# Side-chain substitutions in a minibinder against holo-[acyl-carrier-protein] synthase

The starting design is a 92-residue minibinder that rests its second and third helices, and the loop between them, against holo-[acyl-carrier-protein] synthase from Clostridiaceae. All structures and binding effects here are a computational model's plausible estimates, not measurements.

Target sequence: MMILGSGVDIIEIERVAKTFSTRKKKERVFTSKEIERIGELNKASLAGCFAAKEACSKALGTGIRGISFVEMEVLKDELGKPYFNMELLSPHLKRVYGDKKMAVHLSLSHDKERAIAMVIIEEV

Starting design: GLEKFDRLIRIARDLAPKIADARLRRGFRSHLAVLFALRDDGDAAPDDPALRQLARSVAQIIRDKIRDGKFKADSGLTPGELRRIAAFARTF

Predicted complex (target, then binder):
Amino acid sequence: MMILGSGVDIIEIERVAKTFSTRKKKERVFTSKEIERIGELNKASLAGCFAAKEACSKALGTGIRGISFVEMEVLKDELGKPYFNMELLSPHLKRVYGDKKMAVHLSLSHDKERAIAMVIIEEV
Amino acid sequence: GLEKFDRLIRIARDLAPKIADARLRRGFRSHLAVLFALRDDGDAAPDDPALRQLARSVAQIIRDKIRDGKFKADSGLTPGELRRIAAFARTF
């Protein structure tokens, strides 16, 4: 196992909820799928999704790859486990790390006040 | 204060259209939009971790694009200007 990059982010739930309070503001960061899945009342999930994108950006190395926030789209599987949309993310991974077989791991957690996300990029 | 973040945003807004590659320009604008949203919030403070984190990200993108020569040839950016901008970005 070879870790190619890692990132962690913690953020205040109310800070994210306030900054991205409208659909127009959310669309700068979140895809339509993410907005529809999270809904208007789930501030913790919105903050978790934002933290996931920040952690991913840190794992890739800030700024050098030209990745936008909407390209770090967070999806959920049937059990509710979060993961990144690899169709959007893979081109950036290839640009950064070359033609390697890679896995991207995402973990989210929160308490009443803060959300935290961890991203690990590994060569498999 | 917040003046340092405002200066970074002004510099970034000026630089964004000068990035030659459309994909890199879109990515940069995405991060800049988030930085501005956090700064424009009525509760923004200089020690706000989210604000500082986005500022560091935008500053690093600027430094990378200067290092890698990613600005349009006809942008009017001089080596002296780029050196001053890079030096400022390093303070984040």
């Amino acid at each position: 196992m070879m870790i190619l990059g890692s990132g962690v982010d913690i953020i205040e739930i109310e800070r994210v909820a306030k900054t991205f309070s409208t659909r127009k503001k959310k669309e700068r960061v979140f895809t339509s799928k993410e907005i529809e899945r999270i809904g208007e009342l789930n501030k913790a999930s919105l903050a978790g999704c934002f933290a996931a994108k920040e952690a991913c950006s840190k794992a890739l190395g800030t700024g050098i790859r030209g990745i936008s926030f909407v390209e770090m789209e967070v999806l959920k599987d049937e059990l509710g486990k979060p993961y990144f949309n690899m169709e959007l993310l893979s081109p950036h991974l290839k640009r950064v790390y070359g033609d390697k077989k890679m896995a991207v791991h995402l973990s989210l957690s929160h308490d009443k006040e803060r959300a935290i996300a961890m991203v690990i990029i590994e060569e498999v | 204060g917040l003046e340092k973040f405002d200066r970074l945003i002004r510099i970034a807004r000026d630089l964004a259209p000068k990035i030659a590659d459309a994909r890199l320009r879109r990515g940069f604008r995405s991060h800049l939009a988030v930085l501005f949203a956090l700064r424009d919030d009525g509760d923004a403070a200089p020690d706000d971790p989210a604000l500082r984190q986005l500022a560091r990200s935008v500053a690093q993108i600027i430094r990378d694009k200067i290092r890698d020569g990613k600005f349009k040839a006809d942008s009017g950016l001089t080596p002296g200007e780029l050196r001053r901008i890079a030096a400022f970005a390093r303070t984040f």

On binder helix 2, S30 and H31 hydrogen-bond to the backbone of a target loop, while V34 lies against target F50 and F69. The binder's acidic loop faces target R15 and K18, and Q53 on helix 3 hydrogen-bonds to target D9, E54 and K58.

Every substitution is in the binder, and each mutant is compared with the parent sequence, the best design so far.

## L38D and A50I

L38 rests on target T19 and hydrogen-bonds through its backbone to target R15, while A50 grazes target I11. Predicted binding for the double mutant is far weaker than for the parent sequence. No reliable pose emerges, and this mutant alone cannot apportion the blame.

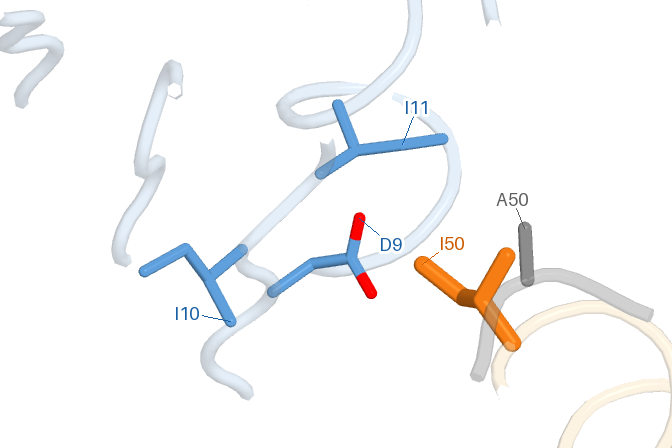
A50I overlaid on the parent pose near target D9, I10 and I11, with the old side chain gray, the new one orange and target residues blue. Only one of the repeated predictions is pictured each time, with dashes for its possible hydrogen bonds; the text follows the consensus of the predictions, so the two can differ.

## D48A

D48, in the binder loop, forms a salt bridge with target R15. Changing it to alanine severely impairs predicted binding. Alanine scarcely reaches that arginine, and binder L38 and D41 also lose contacts with it, suggesting that the salt bridge holds it in place for its neighbours.

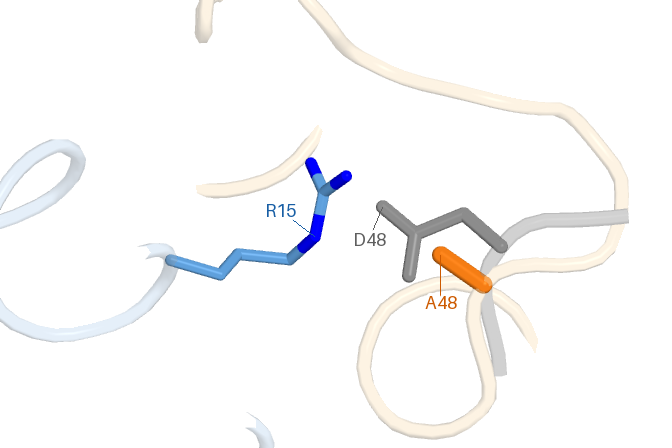
D48A beside target R15.

## L38D

Here L38, which contacts target T19 and R15, is replaced alone. The modelled interaction suffers greatly. Again there is no dependable pose, so L38D is damaging even without A50I. Aspartate probably cannot supply leucine's nonpolar packing, despite the positive charge nearby.

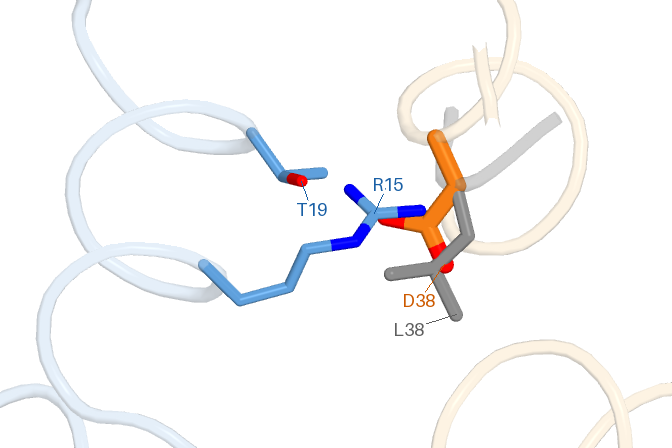
L38D overlaid on the parent pose, with target R15 and T19.

## L54N

L54, on helix 3, only brushes target E54 and F69. The asparagine mutant is predicted to bind more strongly, and it becomes the parent sequence. N54 hydrogen-bonds to target E54, apparently giving the carboxylate a polar partner that leucine could not be. Elsewhere, target K18 gains packing from binder D43 but loses its salt bridge with binder D41.

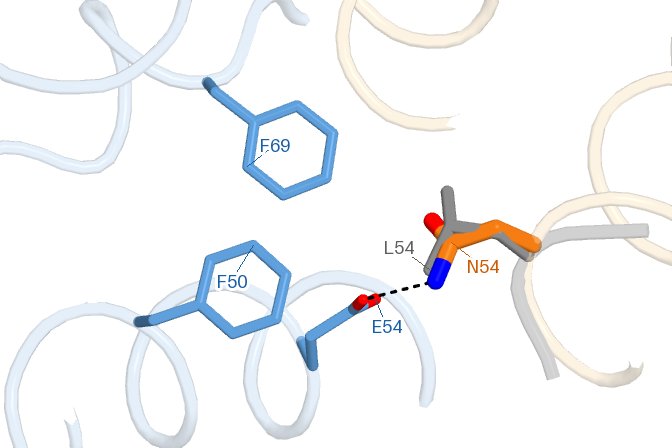
L54N among target F50, E54 and F69.

## F28A

F28, on helix 2, has no persistent contact with the target. Trimming it to alanine brings a large loss of computed binding. Alanine makes no lasting contact either, but the binder shifts, losing contacts with target R28, T19 and K18. The ring may support the binder's own fold.

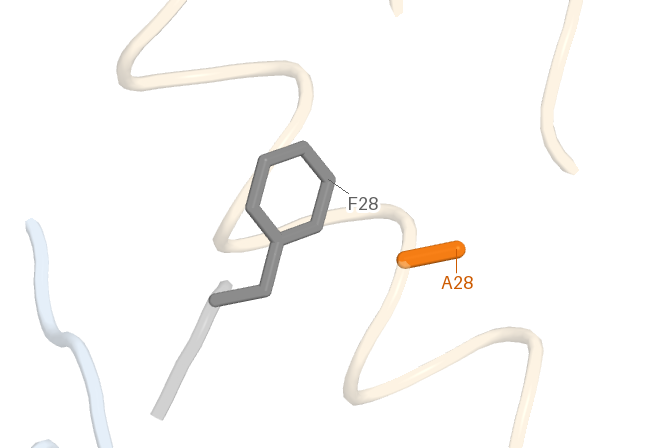
F28A, with the parent binder overlaid on the mutant's pose.

## A33Q

A33, on helix 2, lies against target R28. With glutamine here, the predicted interaction is essentially unaffected, and the parent sequence stays. The longer side chain meets the same arginine without adding a hydrogen bond.

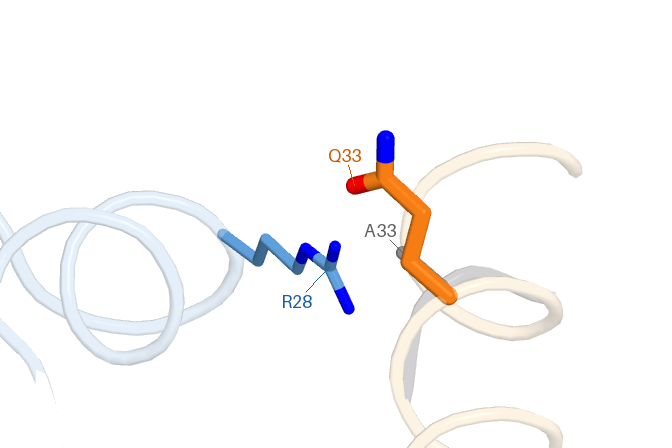
A33Q beside target R28.

## G27Q

G27, on helix 2, lightly touches target loop residues G66, I67 and S68. Modelled affinity is lower with glutamine. Q27 packs against that stretch and hydrogen-bonds to target E71 and the target G66 backbone, but binder R23 and D41 lose their packing on target R95 and K18, respectively. Added bulk may disturb how the rest of the binder sits.

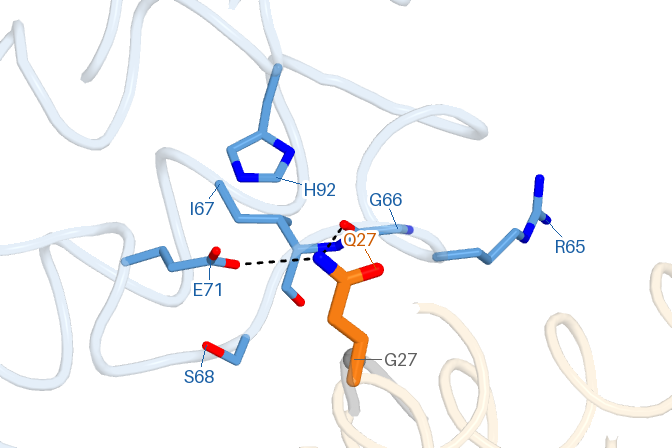
G27Q with target G66, I67, S68 and E71.

## R23H and F36Y

On helix 2, R23 leans on target R95 despite their like charges, while F36 has no regular target partner. Substituting both sharply reduces expected binding. The model finds no convincing pose, so contacts cannot explain the loss or assign it to either change.

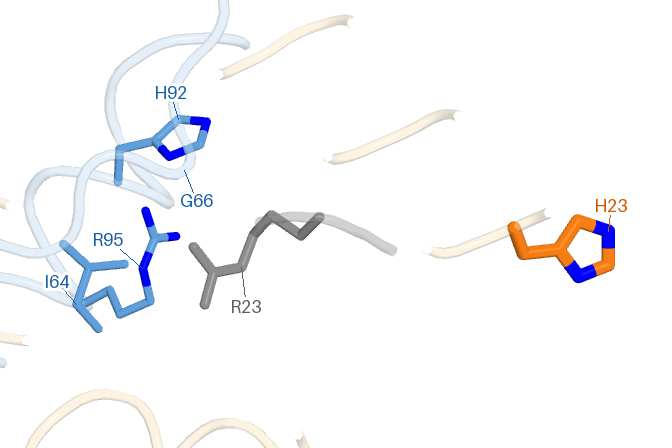
R23H overlaid on the parent pose, near target I64, G66, H92 and R95.

## L24T

In the current parent sequence, L24 on helix 2 just reaches target G66. The computed interaction is about the same with threonine, which is not kept. T24 skims target R65 and G66, and binder R23 gains packing on the latter, evidently to little effect.

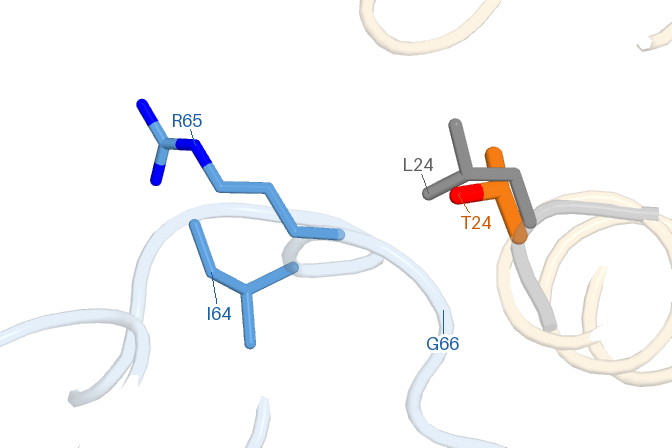
L24T near target I64, R65 and G66.

## D43Q

Binder loop residue D43 packs against target K18 and forms a salt bridge with it. Predicted binding for the glutamine mutant is level with the parent sequence, which is retained. Q43 loses the bridge but lies against target R15 and K18, so this charge seems dispensable.

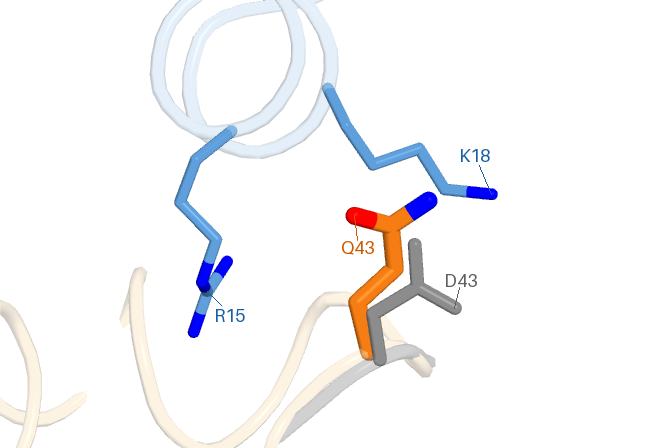
D43Q with target R15 and K18.

## K65L

K65, on helix 3, makes no sustained target contact. Changing it to leucine enhances predicted binding, and the substitution is carried forward. L65 lightly touches target R65, and binder R23 gains packing on target G66. These modest contacts hardly explain the gain; removing a positive charge near the target arginine may contribute.

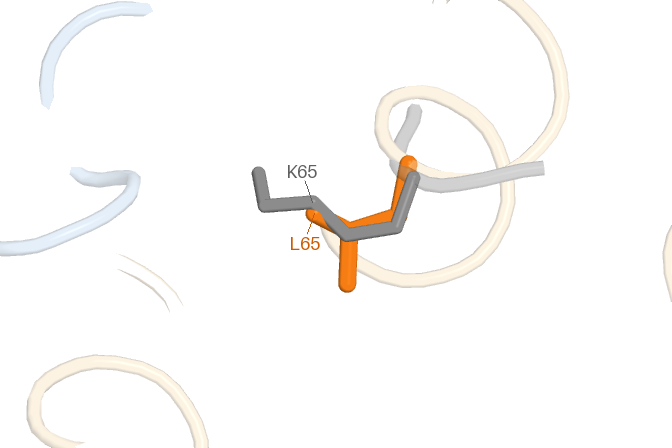
K65L on the binder.

## A37L

A37, on helix 2, sits in glancing contact with target T19 and F20. The modelled interaction suffers badly with leucine. The binder moves, L37 finds no stable partner, binder H31 loses packing on target I64, and binder L38 and D41 lose contacts with target T19. There is probably room here only for a small side chain.

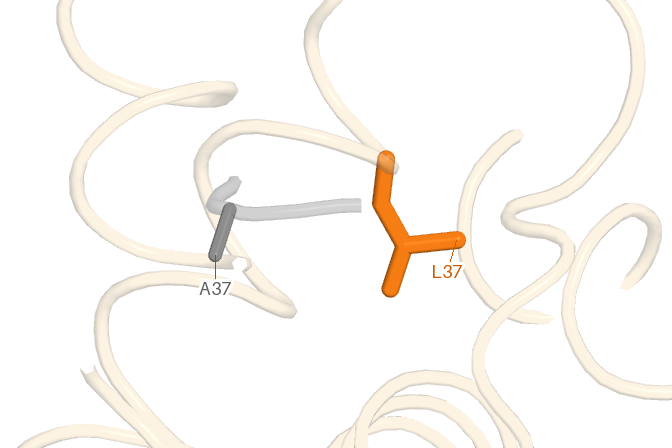
A37L, with the parent binder overlaid on the mutant's pose.

## L24E and D41S

L24 now rests on target R65, while loop residue D41 forms a salt bridge with target R15 and a hydrogen bond with target T19. Computed affinity is higher for the double mutant, which becomes the parent sequence.

E24 keeps the packing and adds a salt bridge to target R65. S41 hydrogen-bonds to target R15, and binder D43 takes over the salt bridge to that residue. The design plausibly gains a charge pair while the loop compensates for its lost aspartate, although neither substitution is tested alone.

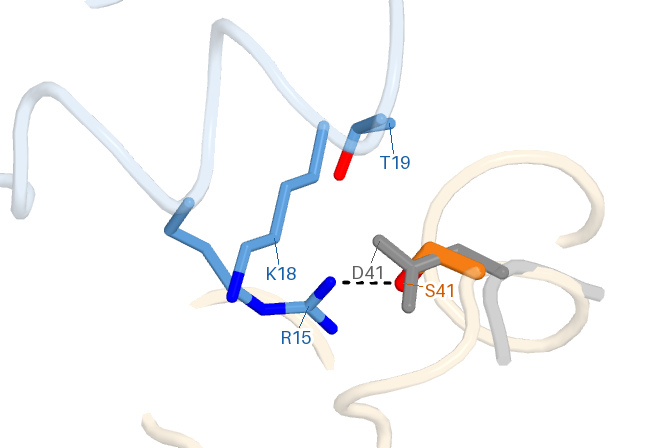
D41S with target R15, K18 and T19.

## A50L

A50, on helix 3, makes only faint contact with target I11. Leucine has no net effect on predicted binding and is not adopted. It does pack against target I11 and F50, so extra hydrophobic contact need not bring a gain.

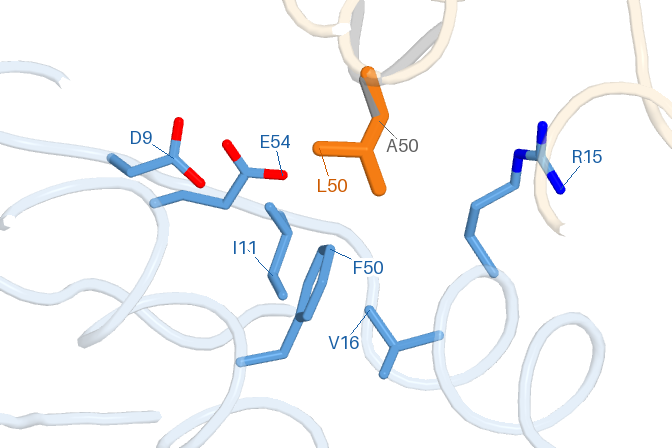
A50L amid target residues including I11, V16 and F50.

## S30N

S30, on helix 2, touches target S68 and hydrogen-bonds to the backbone of target F69. The predicted interaction weakens with asparagine. N30 preserves these contacts and adds a hydrogen bond to the target R28 backbone, but binder Q53 loses its bond to target D9. Accommodating the larger residue may compromise the fit elsewhere.

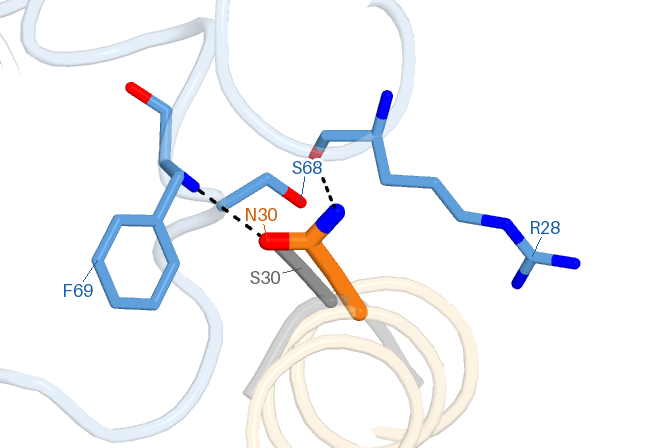
S30N with target R28, S68 and F69.

## G27I and N54R

G27 grazes target G66, I67 and S68, and N54 hydrogen-bonds to target E54. Expected binding strength falls below that of the parent sequence. I27 packs against the loop, and R54 forms a salt bridge with target E54 and contacts target F69. However, binder R23 and E24 lose packing on target G66, R95 and R65. Crowding at position 27 would echo G27Q, but the arginine's effect cannot be separated.

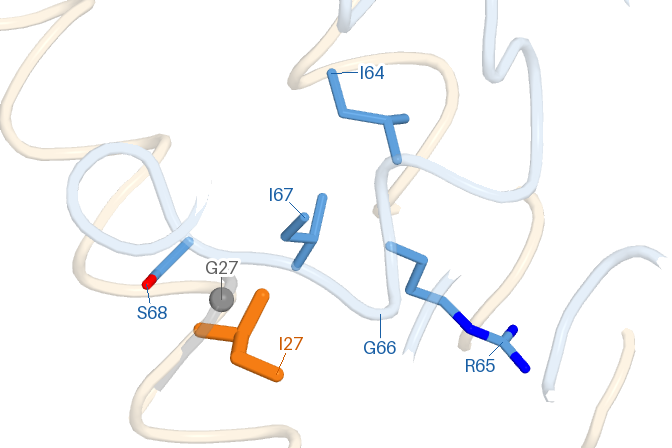
G27I beside target I64, R65, G66, I67 and S68.

## The final design and what the target favors

The best design overall carries L24E, D41S, L54N and K65L. It has a confidently modelled interface and is predicted to bind far better than the start.

Final design: GLEKFDRLIRIARDLAPKIADARERRGFRSHLAVLFALRDSGDAAPDDPALRQNARSVAQIIRDLIRDGKFKADSGLTPGELRRIAAFARTF

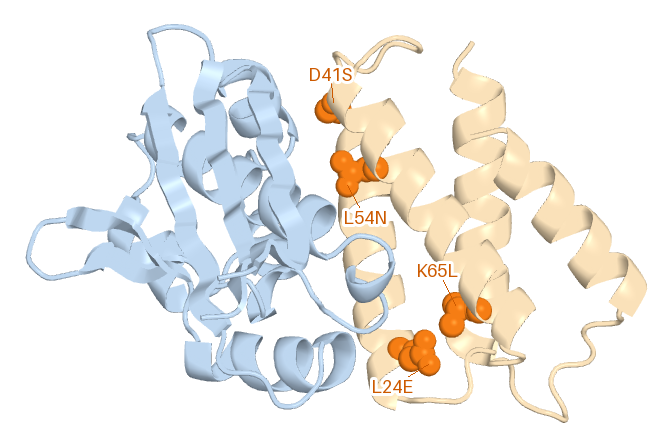
The final complex, with the target pale blue, the binder pale orange and side chains that differ from the start as orange spheres.

The predictions favor acidic partners for the target's arginines, most clearly binder D48 for target R15. Around target R65, they favor a binder surface with E24, D68 and leucine rather than lysine at position 65. On helix 3, the amides Q53 and N54 suit target D9, K58 and E54. Binder helix 2 supplies hydrophobic packing through V34 and L38, and hydrogen bonds to the target backbone through S30 and H31.

Binder positions 33, 43 and 50 each tolerate a single substitution without predicted benefit. The model favors keeping binder F28 despite its lack of steady target contact. It disfavors removing the charge of D48, putting aspartate at position 38, or enlarging G27, S30 or A37, even where a larger side chain makes new contacts of its own.